The target, a PaaI family thioesterase from Oceanidesulfovibrio, posed a problem of mixed chemistry. Its site spread across helices, strands and loops, with greasy side chains lying among charged ones, so a binder had to cover the former without stranding the latter. The binder was a nanobody, numbered here sequentially along its chain. All structures and binding outcomes below came from computation, and none was measured.

Target: MVSSDYLNALLRGDLHVNRLFAFLGVEVVVLEPEECVLGLVIRPELLQGAGIMPGGIAATLLDEAMAHVVLAGMQNSQSTATVELSVRFLAPVAESEHVTARARPLKRGKRVVTVEAELLKDDGTIAAKGMASFLVT

Starting nanobody: QVQLQESGGGLVQPGGSLRLSCIASGRTISSLSTGWFRQVPGKERTFVSGIFGPGGRTYYVNSVKGRFTISRDRAKNTVYLQMNSLKPEDTAVYYCAARIFGGIKMYWGQGTQVTVSS

Structure prediction before any mutation:
């Protein structure tokens, strides 16, 4: 479900409209049709046993950034679903590090939106890259 | 627990400049993601610019890139928004905002009015 109220709440910083964002502590930095940027400081609760961020958390942040750039370009009457998601993990992220997932559309077709994203550490290191396709109905 | 106080708003002609200031108290700005939002009457508050994470990476909404510059002075616990080449479309109440790293609560200032008209 796409709602202008939902997107506006995120833009106001009200994370309670998205329980996953609230649980993770996601920063909604940019939310526009051409770009979505989500930030996250890696808390101890998000680490696995080696003291690094799990690949699943990285993939989640990338997927959400890509999904939200799609949502930001949609009309309220439309809905979207992920068709495929691929992620390549390139560098570890440690406790207390800050990362940003930056997503942008590669092609915004009438029914299919192809999106790319990267997960960046503050020093510019690319920790992961992702691509996804979304159906818009 | 975090208090924010904006200043620097006012009336300015198109093409003019203003610098907004936001003094934080309760926590050092080196432990906060900080930023500016703006609100036009009847519309929702929208992001303008921010400084995020311990590394202080800056971001801007596309409509202000190249015209606005966000910065901070850790010694004064203050965040600034330098606004150049102002347009009537920039007319809004500007709010300073902050979030403690890893936290979910947004802290807001009271807002400062910026009016761009001839």
């Amino acid at each position: 479900m796409v709602s202008s109220d939902y997107l506006n709440a995120l833009l106001r910083g009200d994370l309670h409209v998205n329980r996953l964002f609230a649980f993770l502590g996601v920063e909604v930095v940019v939310l526009e049709p051409e770009e979505c940027v989500l930030g996250l400081v890696i808390r101890p609760e998000l680490l696995q046993g080696a003291g690094i961020m799990p690949g699943g958390i990285a993939a989640t942040l990338l997927d959400e950034a890509m999904a939200h750039v799609v949502l930001a370009g949609m009309q309220n009457s439309q809905s979207t679903a992920t068709v495929e998601l691929s992620v390549r993990f390139l560098a570890p992220v440690a406790e207390s590090e800050h990362v940003t997932a930056r997503a942008r559309p590669l092609k915004r077709g009438k029914r299919v939106v192809t999106v790319e994203a990267e997960l960046l550490k503050d020093d510019g290191t690319i920790a992961a890259k992702g691509m996804a396709s979304f159906l818009v109905t | 627990q975090v208090q924010l106080q904006e200043s620097g708003g006012g009336l300015v002609q198109p093409g003019g400049s203003l610098r907004l200031s936001c003094i934080a108290s309760g926590r050092t700005i080196s432990s906060l993601s900080t930023g500016w939002f703006r609100q036009v009457p009847g519309k929702e508050r929208t992001f303008v610019s921010g400084i995020f994470g311990p590394g202080g990476r800056t971001y801007y909404v596309n409509s202000v890139k190249g015209r606005f510059t966000i910065s901070r002075d850790r010694a004064k616990n203050t965040v600034y928004l330098q606004m150049n080449s102002l347009k009537p479309e920039d007319t809004a109440v500007y709010y300073c905002a902050a979030r403690i790293f890893g936290g979910i609560k947004m802290y807001w200032g009271q807002g400062t009015q910026v009016t761009v008209s001839s």

The starting design served as the current lead until a variant displaced it.

## Trial 1: Positions 58 and 99

Thr58Pro in CDR2 and Arg99Gln in CDR3 were together disfavored by the calculation, which found no reliable pose. Arg99 had rested on the target's Leu15, while Thr58 had no steady contact. Proline removes a backbone hydrogen-bond donor and may have distorted CDR2, but the two effects could not be separated.

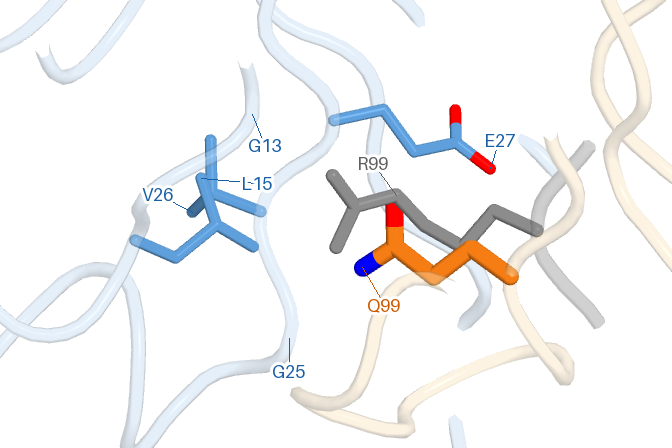
Arg99Gln near the target's Leu15 and Glu27, with the old side chain gray, the new one orange and target residues blue. Here and below, any dashes link polar atoms that lie close in one sampled model; a bond that most other predictions lack is treated as absent in the text.

## Trial 2: Positions 57, 104 and 105

The calculation favored Arg57Lys, Ile104Val and Lys105Asp, which became the current lead. Position 57 traded a hydrogen bond to the target's Lys121 backbone for packing against Asp122, a reasonable neighbor for lysine. The smaller Val104 kept target Ala22 and exchanged Leu15 for His16, which Asp105 also grazed.

In the framework, Phe37 replaced Trp108 against the target's Arg12, while CDR2's Tyr59 lost target Thr100. No single mutation could be credited.

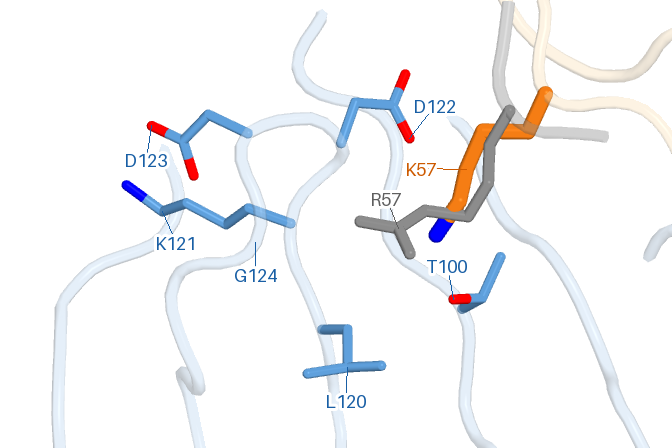
Arg57Lys beside the target's Lys121 and Asp122.

## Trial 3: Positions 31, 99 and 103

Ser31Asp, Arg99Gln and Gly103Ser were strongly favored, and all were carried forward. Arg99 had lain against the target's Gly13 and Leu15, hydrogen-bonding to the Gly13 backbone. Gln99 instead bonded to the Val26 backbone and packed on Glu27. Asp31 made no steady contact, and Ser103 only brushed target Gly25.

The binder's Val104 gained target Phe21 and Gly25, and Arg45 bonded to the Arg12 backbone. Binder Glu44 escaped the like charge of target Asp5, though Lys57 loosened from Asp122. The shorter glutamine plausibly let CDR3 settle closer, which cast suspicion on the proline in trial 1.

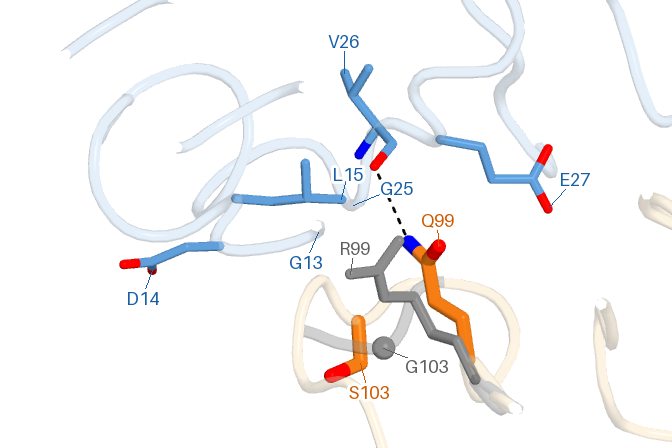
Arg99Gln and Gly103Ser with the target's Gly13, Leu15, Val26 and Glu27.

## Trial 4: Positions 33 and 102

Ser33Asn with Gly102Thr was disfavored. In the current lead, CDR1's Ser33 hydrogen-bonded to target Glu27, and the Gly102 backbone to target Arg43. The variant docked differently, with Asn33 bonding to the target's Phe89 backbone and Thr102 skimming Val87 to Phe89. The larger side chains may have fitted the original site poorly.

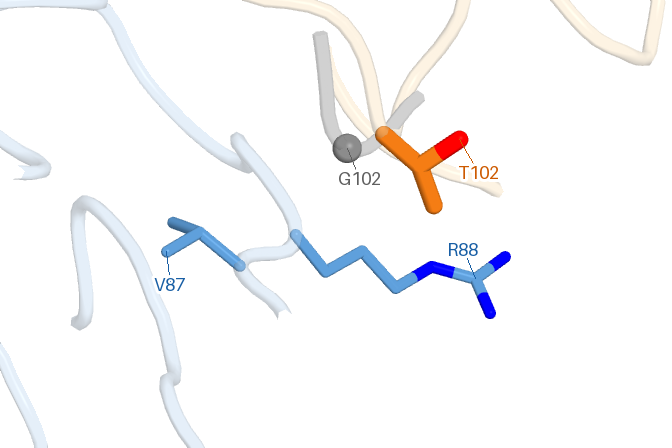
Gly102Thr near the target's Val87 and Arg88.

## Trial 5: Positions 33, 52 and 53

The calculation strongly disfavored Ser33Pro, Phe52Leu and Gly53Asn, leaving no dependable pose. All three original residues had been near the target's Glu27. Proline could not supply Ser33's hydrogen bond, and leucine lacked the flat ring that Phe52 laid over Glu27 and Val29.

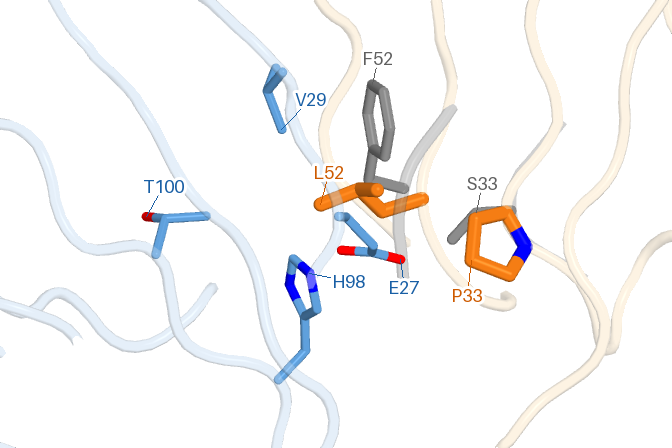
Phe52Leu and Ser33Pro by the target's Glu27 and Val29.

## Trial 6: Positions 33, 55 and 59

Ser33Asn, Gly55Met and Tyr59Asp were heavily disfavored, and the binder's placement became uncertain. Tyr59 had covered the target's Val29 and Val37, where a carboxylate would probably pay dearly for shedding water. The set also altered the serine bonded to Glu27 and added bulk near Asp122.

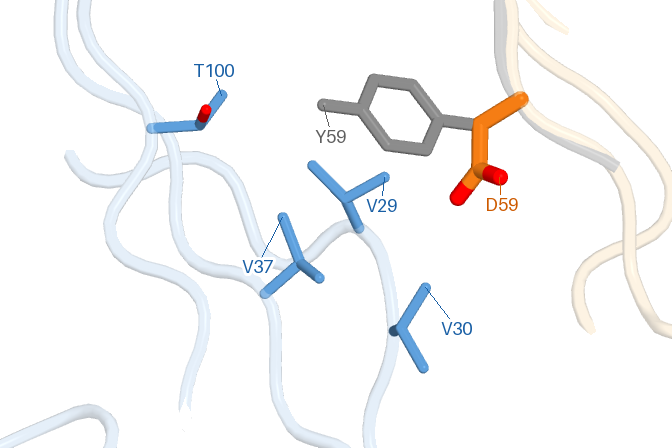
Tyr59Asp facing the target's Val29 and Val37.

## Trial 7: Positions 57 and 99

Lys57Asn and Gln99Asn were strongly disfavored, with no convincing pose. Lys57 had only grazed the target's Thr100 and Asp122, so the likelier cost lay at position 99. Asparagine keeps glutamine's amide but is one carbon shorter, perhaps too short to reach the target's Val26 backbone.

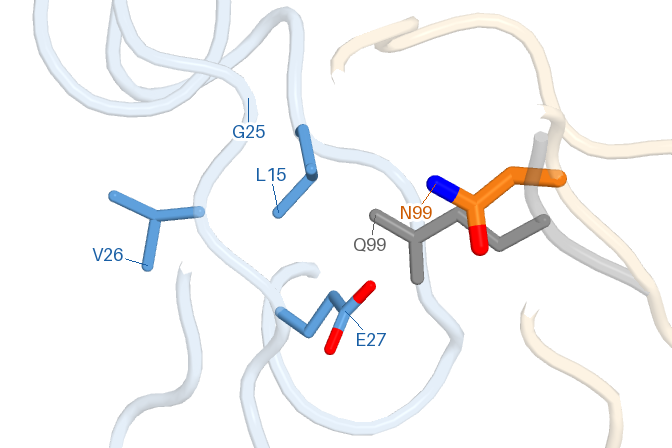
Gln99Asn near the target's Val26 and Glu27.

## Trial 8: Positions 53, 57 and 59

For Gly53Pro, Lys57Tyr and Tyr59Arg, the calculation was sharply unfavorable and settled on no pose. Arginine would have brought a charge to the target valines that Tyr59 covered. Proline could also have strained CDR2, and tyrosine added a ring where Lys57 had made little contact.

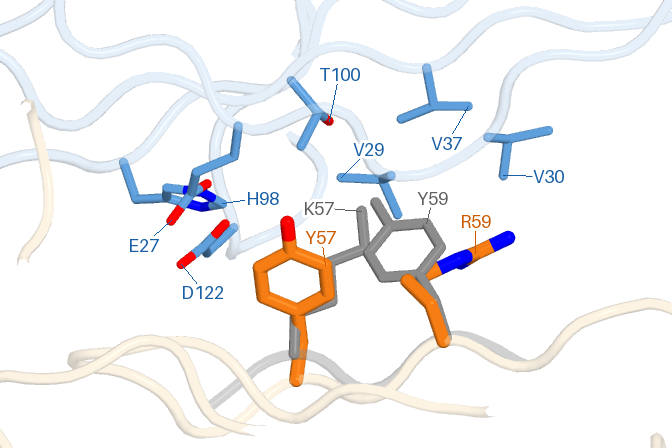
Tyr59Arg and Lys57Tyr with the target's Val29, Val37, Thr100 and Asp122.

## Trial 9: Positions 33, 104 and 105

Ser33Lys, Val104Phe and Asp105Asn were strongly disfavored, and no trustworthy complex emerged. Val104 had nestled among the target's Leu15, His16, Phe21, Ala22 and Gly25, possibly too tight a space for phenylalanine. The other mutations altered the hydrogen-bond partners of target Glu27 and His16. Even a lysine, opposite in charge to Glu27, did not rescue the set.

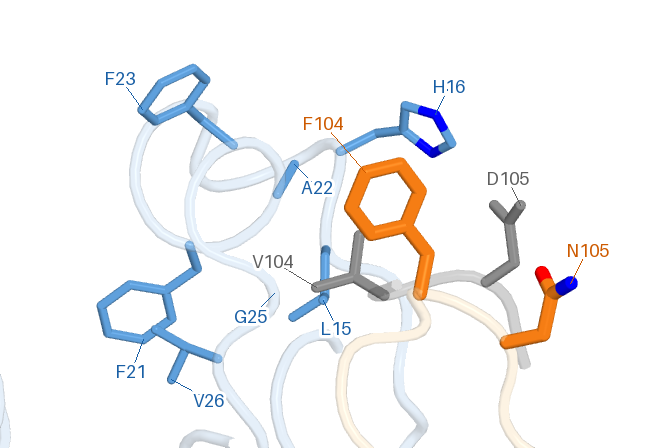
Val104Phe and Asp105Asn among the target's Leu15, His16, Phe21 and Ala22.

## Trial 10: Positions 99 and 100

Gln99Arg with Ile100Lys was disfavored by a wide margin. Arginine returned to the target's Gly13 and Leu15, abandoning Val26 and Glu27, while position 100 still had no steady contact. The binder's Val104 lost Phe21 and Gly25, and Arg45 lost its bond to Arg12. A new bond from binder Asn62 to target Glu32 did not compensate. Much of trial 3 was thus reversed.

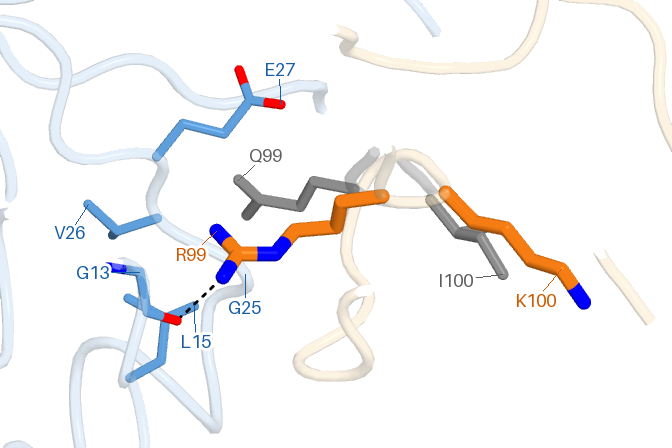
Gln99Arg and Ile100Lys near the target's Gly13, Leu15 and Val26.

## Trial 11: Positions 53 and 104

The calculation strongly disfavored Gly53Met with Val104Ile and could not place the binder reliably. Isoleucine had been compatible with the starting pose, so suspicion fell more on methionine, which may have crowded the target's Glu27 and His98, both close to Gly53.

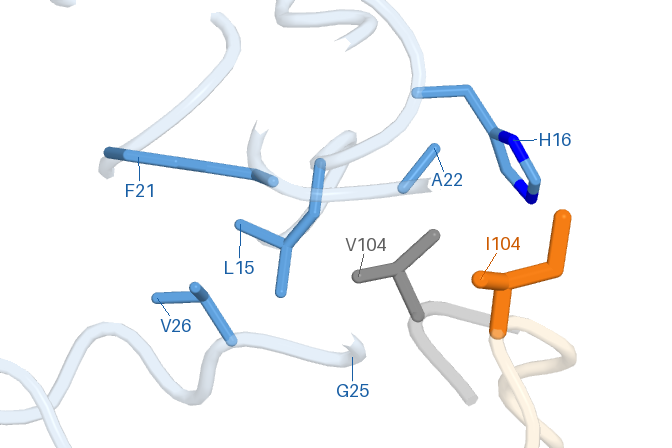
Val104Ile amid the target's Leu15, His16, Phe21 and Ala22.

## Trial 12: Positions 52, 53 and 102

Phe52Thr, Gly53Leu and Gly102Trp were also heavily disfavored, without a credible pose. Threonine offered little to replace the ring on the target's Glu27 and Val29. Both glycines gained large side chains, possibly obstructing CDR2 and the Gly102 backbone bond to target Arg43.

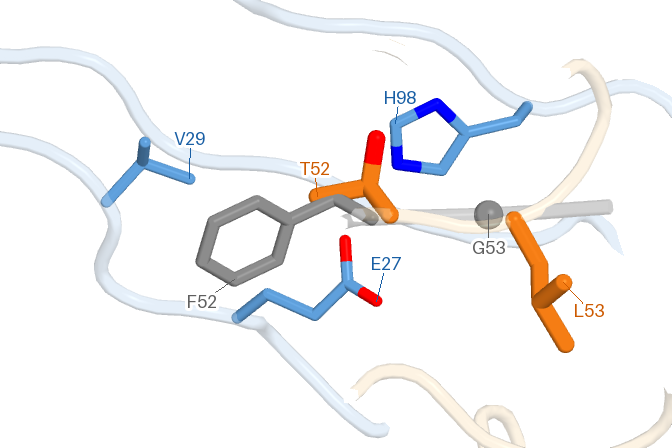
Phe52Thr and Gly53Leu beside the target's Glu27, Val29 and His98.

## Trial 13: Positions 100 and 101

Ile100Pro and Phe101Tyr were favored by the calculation and joined the current lead. Tyr101 packed on the target's Val41 as phenylalanine had, and position 100 remained without a steady partner. The contacts did not explain the gain, though proline may have stiffened CDR3 in a useful shape.

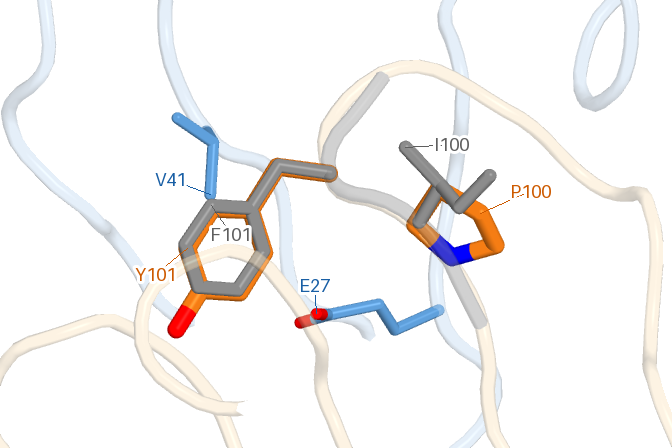
Phe101Tyr and Ile100Pro near the target's Glu27 and Val41.

## Trial 14: Positions 52, 59 and 104

Phe52Tyr, Tyr59Phe and Val104Pro were strongly disfavored, and the pose became undefined. The aromatic swaps only added or removed a hydroxyl near the target's Val29. Proline, by constraining the backbone at position 104, may have done more harm, pulling it from the hollow around target Phe21 and Ala22.

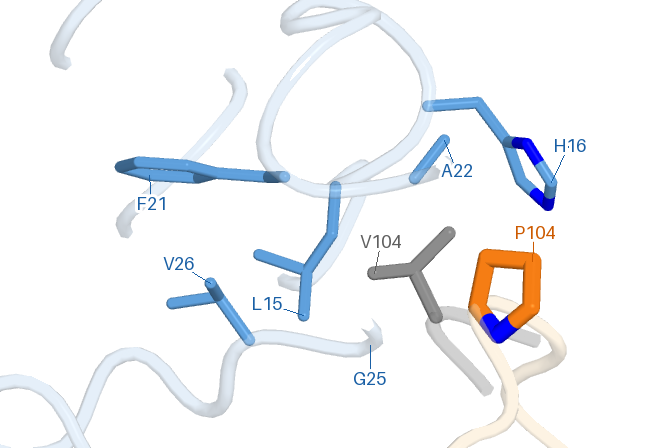
Val104Pro with the target's Leu15, His16, Phe21 and Ala22.

## Trial 15: Positions 99, 101 and 105

The calculation strongly disfavored Gln99Arg, Tyr101Phe and Asp105Glu. Phe101 retained the target's Val41, but the longer Glu105 lost the hydrogen bond to His16. As in trial 10, Arg99 switched to target Gly13 and Leu15, and Val104 lost Phe21 and Gly25. That repetition suggested that arginine kept CDR3 from seating fully.

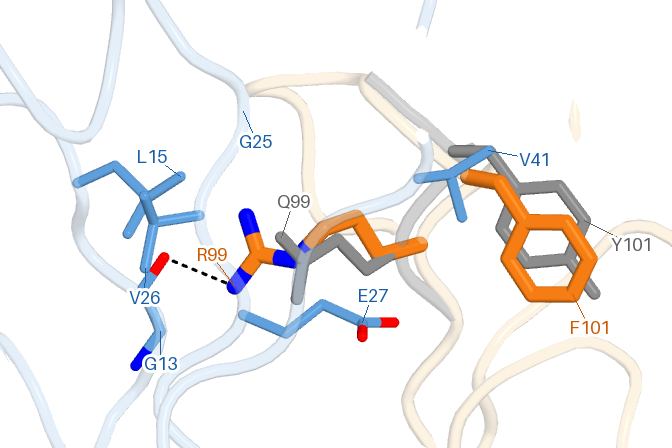
Gln99Arg and Tyr101Phe with the target's Gly13, Leu15, Val26 and Val41.

## Trial 16: Positions 55 and 105

Gly55Tyr and Asp105Tyr were disfavored. Tyr55 packed against the target's Asp122, to which the glycine backbone had hydrogen-bonded, and Tyr105 merely brushed His16. The added rings apparently could not repay two lost hydrogen bonds.

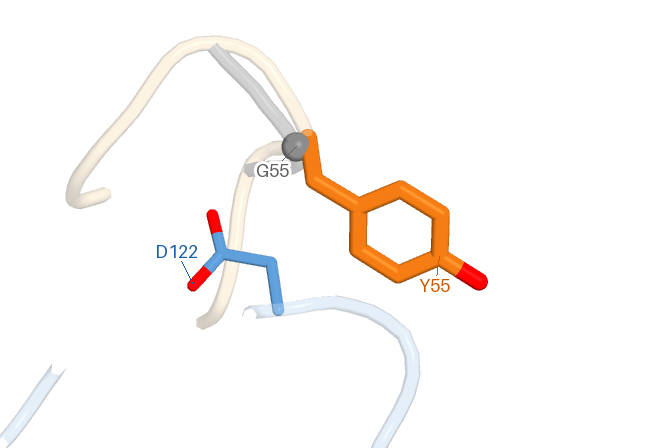
Gly55Tyr against the target's Asp122.

## Trial 17: Positions 52, 53 and 102

Phe52Lys, Gly53Leu and Gly102Val were strongly disfavored, yielding no reliable pose. Lysine might have paired with the target's Glu27, but was a poor substitute for a ring on Val29. Leucine and valine added branched bulk where glycines had lain near target His98 and Arg43, respectively.

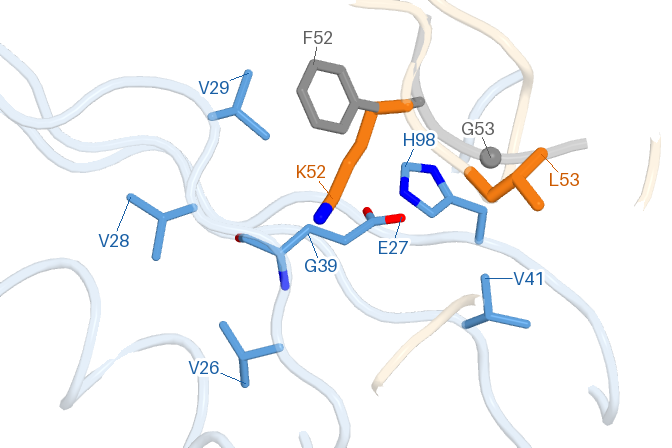
Phe52Lys and Gly53Leu by the target's Glu27, Val29 and His98.

## What the target wants

The best design came from trial 13 and retained the mutations of trials 2 and 3. The calculation strongly favored it over the start and modelled its interface confidently.

Final nanobody: QVQLQESGGGLVQPGGSLRLSCIASGRTISDLSTGWFRQVPGKERTFVSGIFGPGGKTYYVNSVKGRFTISRDRAKNTVYLQMNSLKPEDTAVYYCAAQPYGSVDMYWGQGTQVTVSS

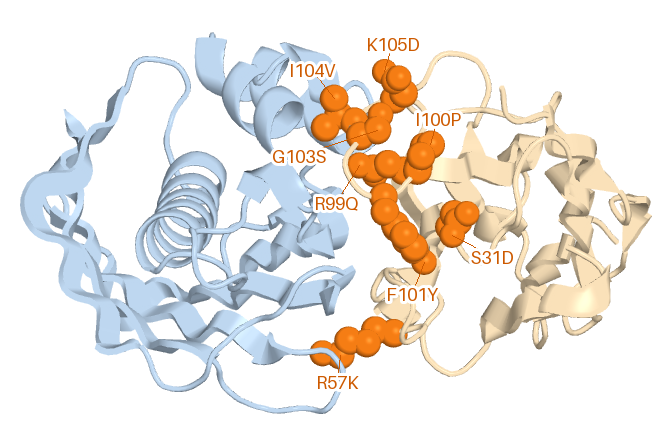
The final complex, with the target pale blue, the binder pale orange and side chains that differ from the start as orange spheres.

Because mutations always came in groups, preferences at single positions remained inferences. In the binder's CDR3, the predictions favored glutamine at 99 to reach the target's Val26 backbone, compact valine at 104 among Leu15, His16, Phe21 and Ala22, and aspartate at 105 for His16. Proline at 100 was favored alongside tyrosine at 101, which covered Val41.

Elsewhere, they favored keeping the binder's small hydrogen-bonding Ser33 at target Glu27, aromatic Phe52 and Tyr59 over Val29 and Val37, and Gly55 bonding to Asp122. Framework residues Phe37, Glu44 and Arg45 held the target's Arg12 through packing, a salt bridge and a backbone hydrogen bond.

The predictions argued against replacing the binder's Gly53 or Gly102, putting charges at 52 or 59, using arginine or asparagine at 99, and placing phenylalanine or proline at 104.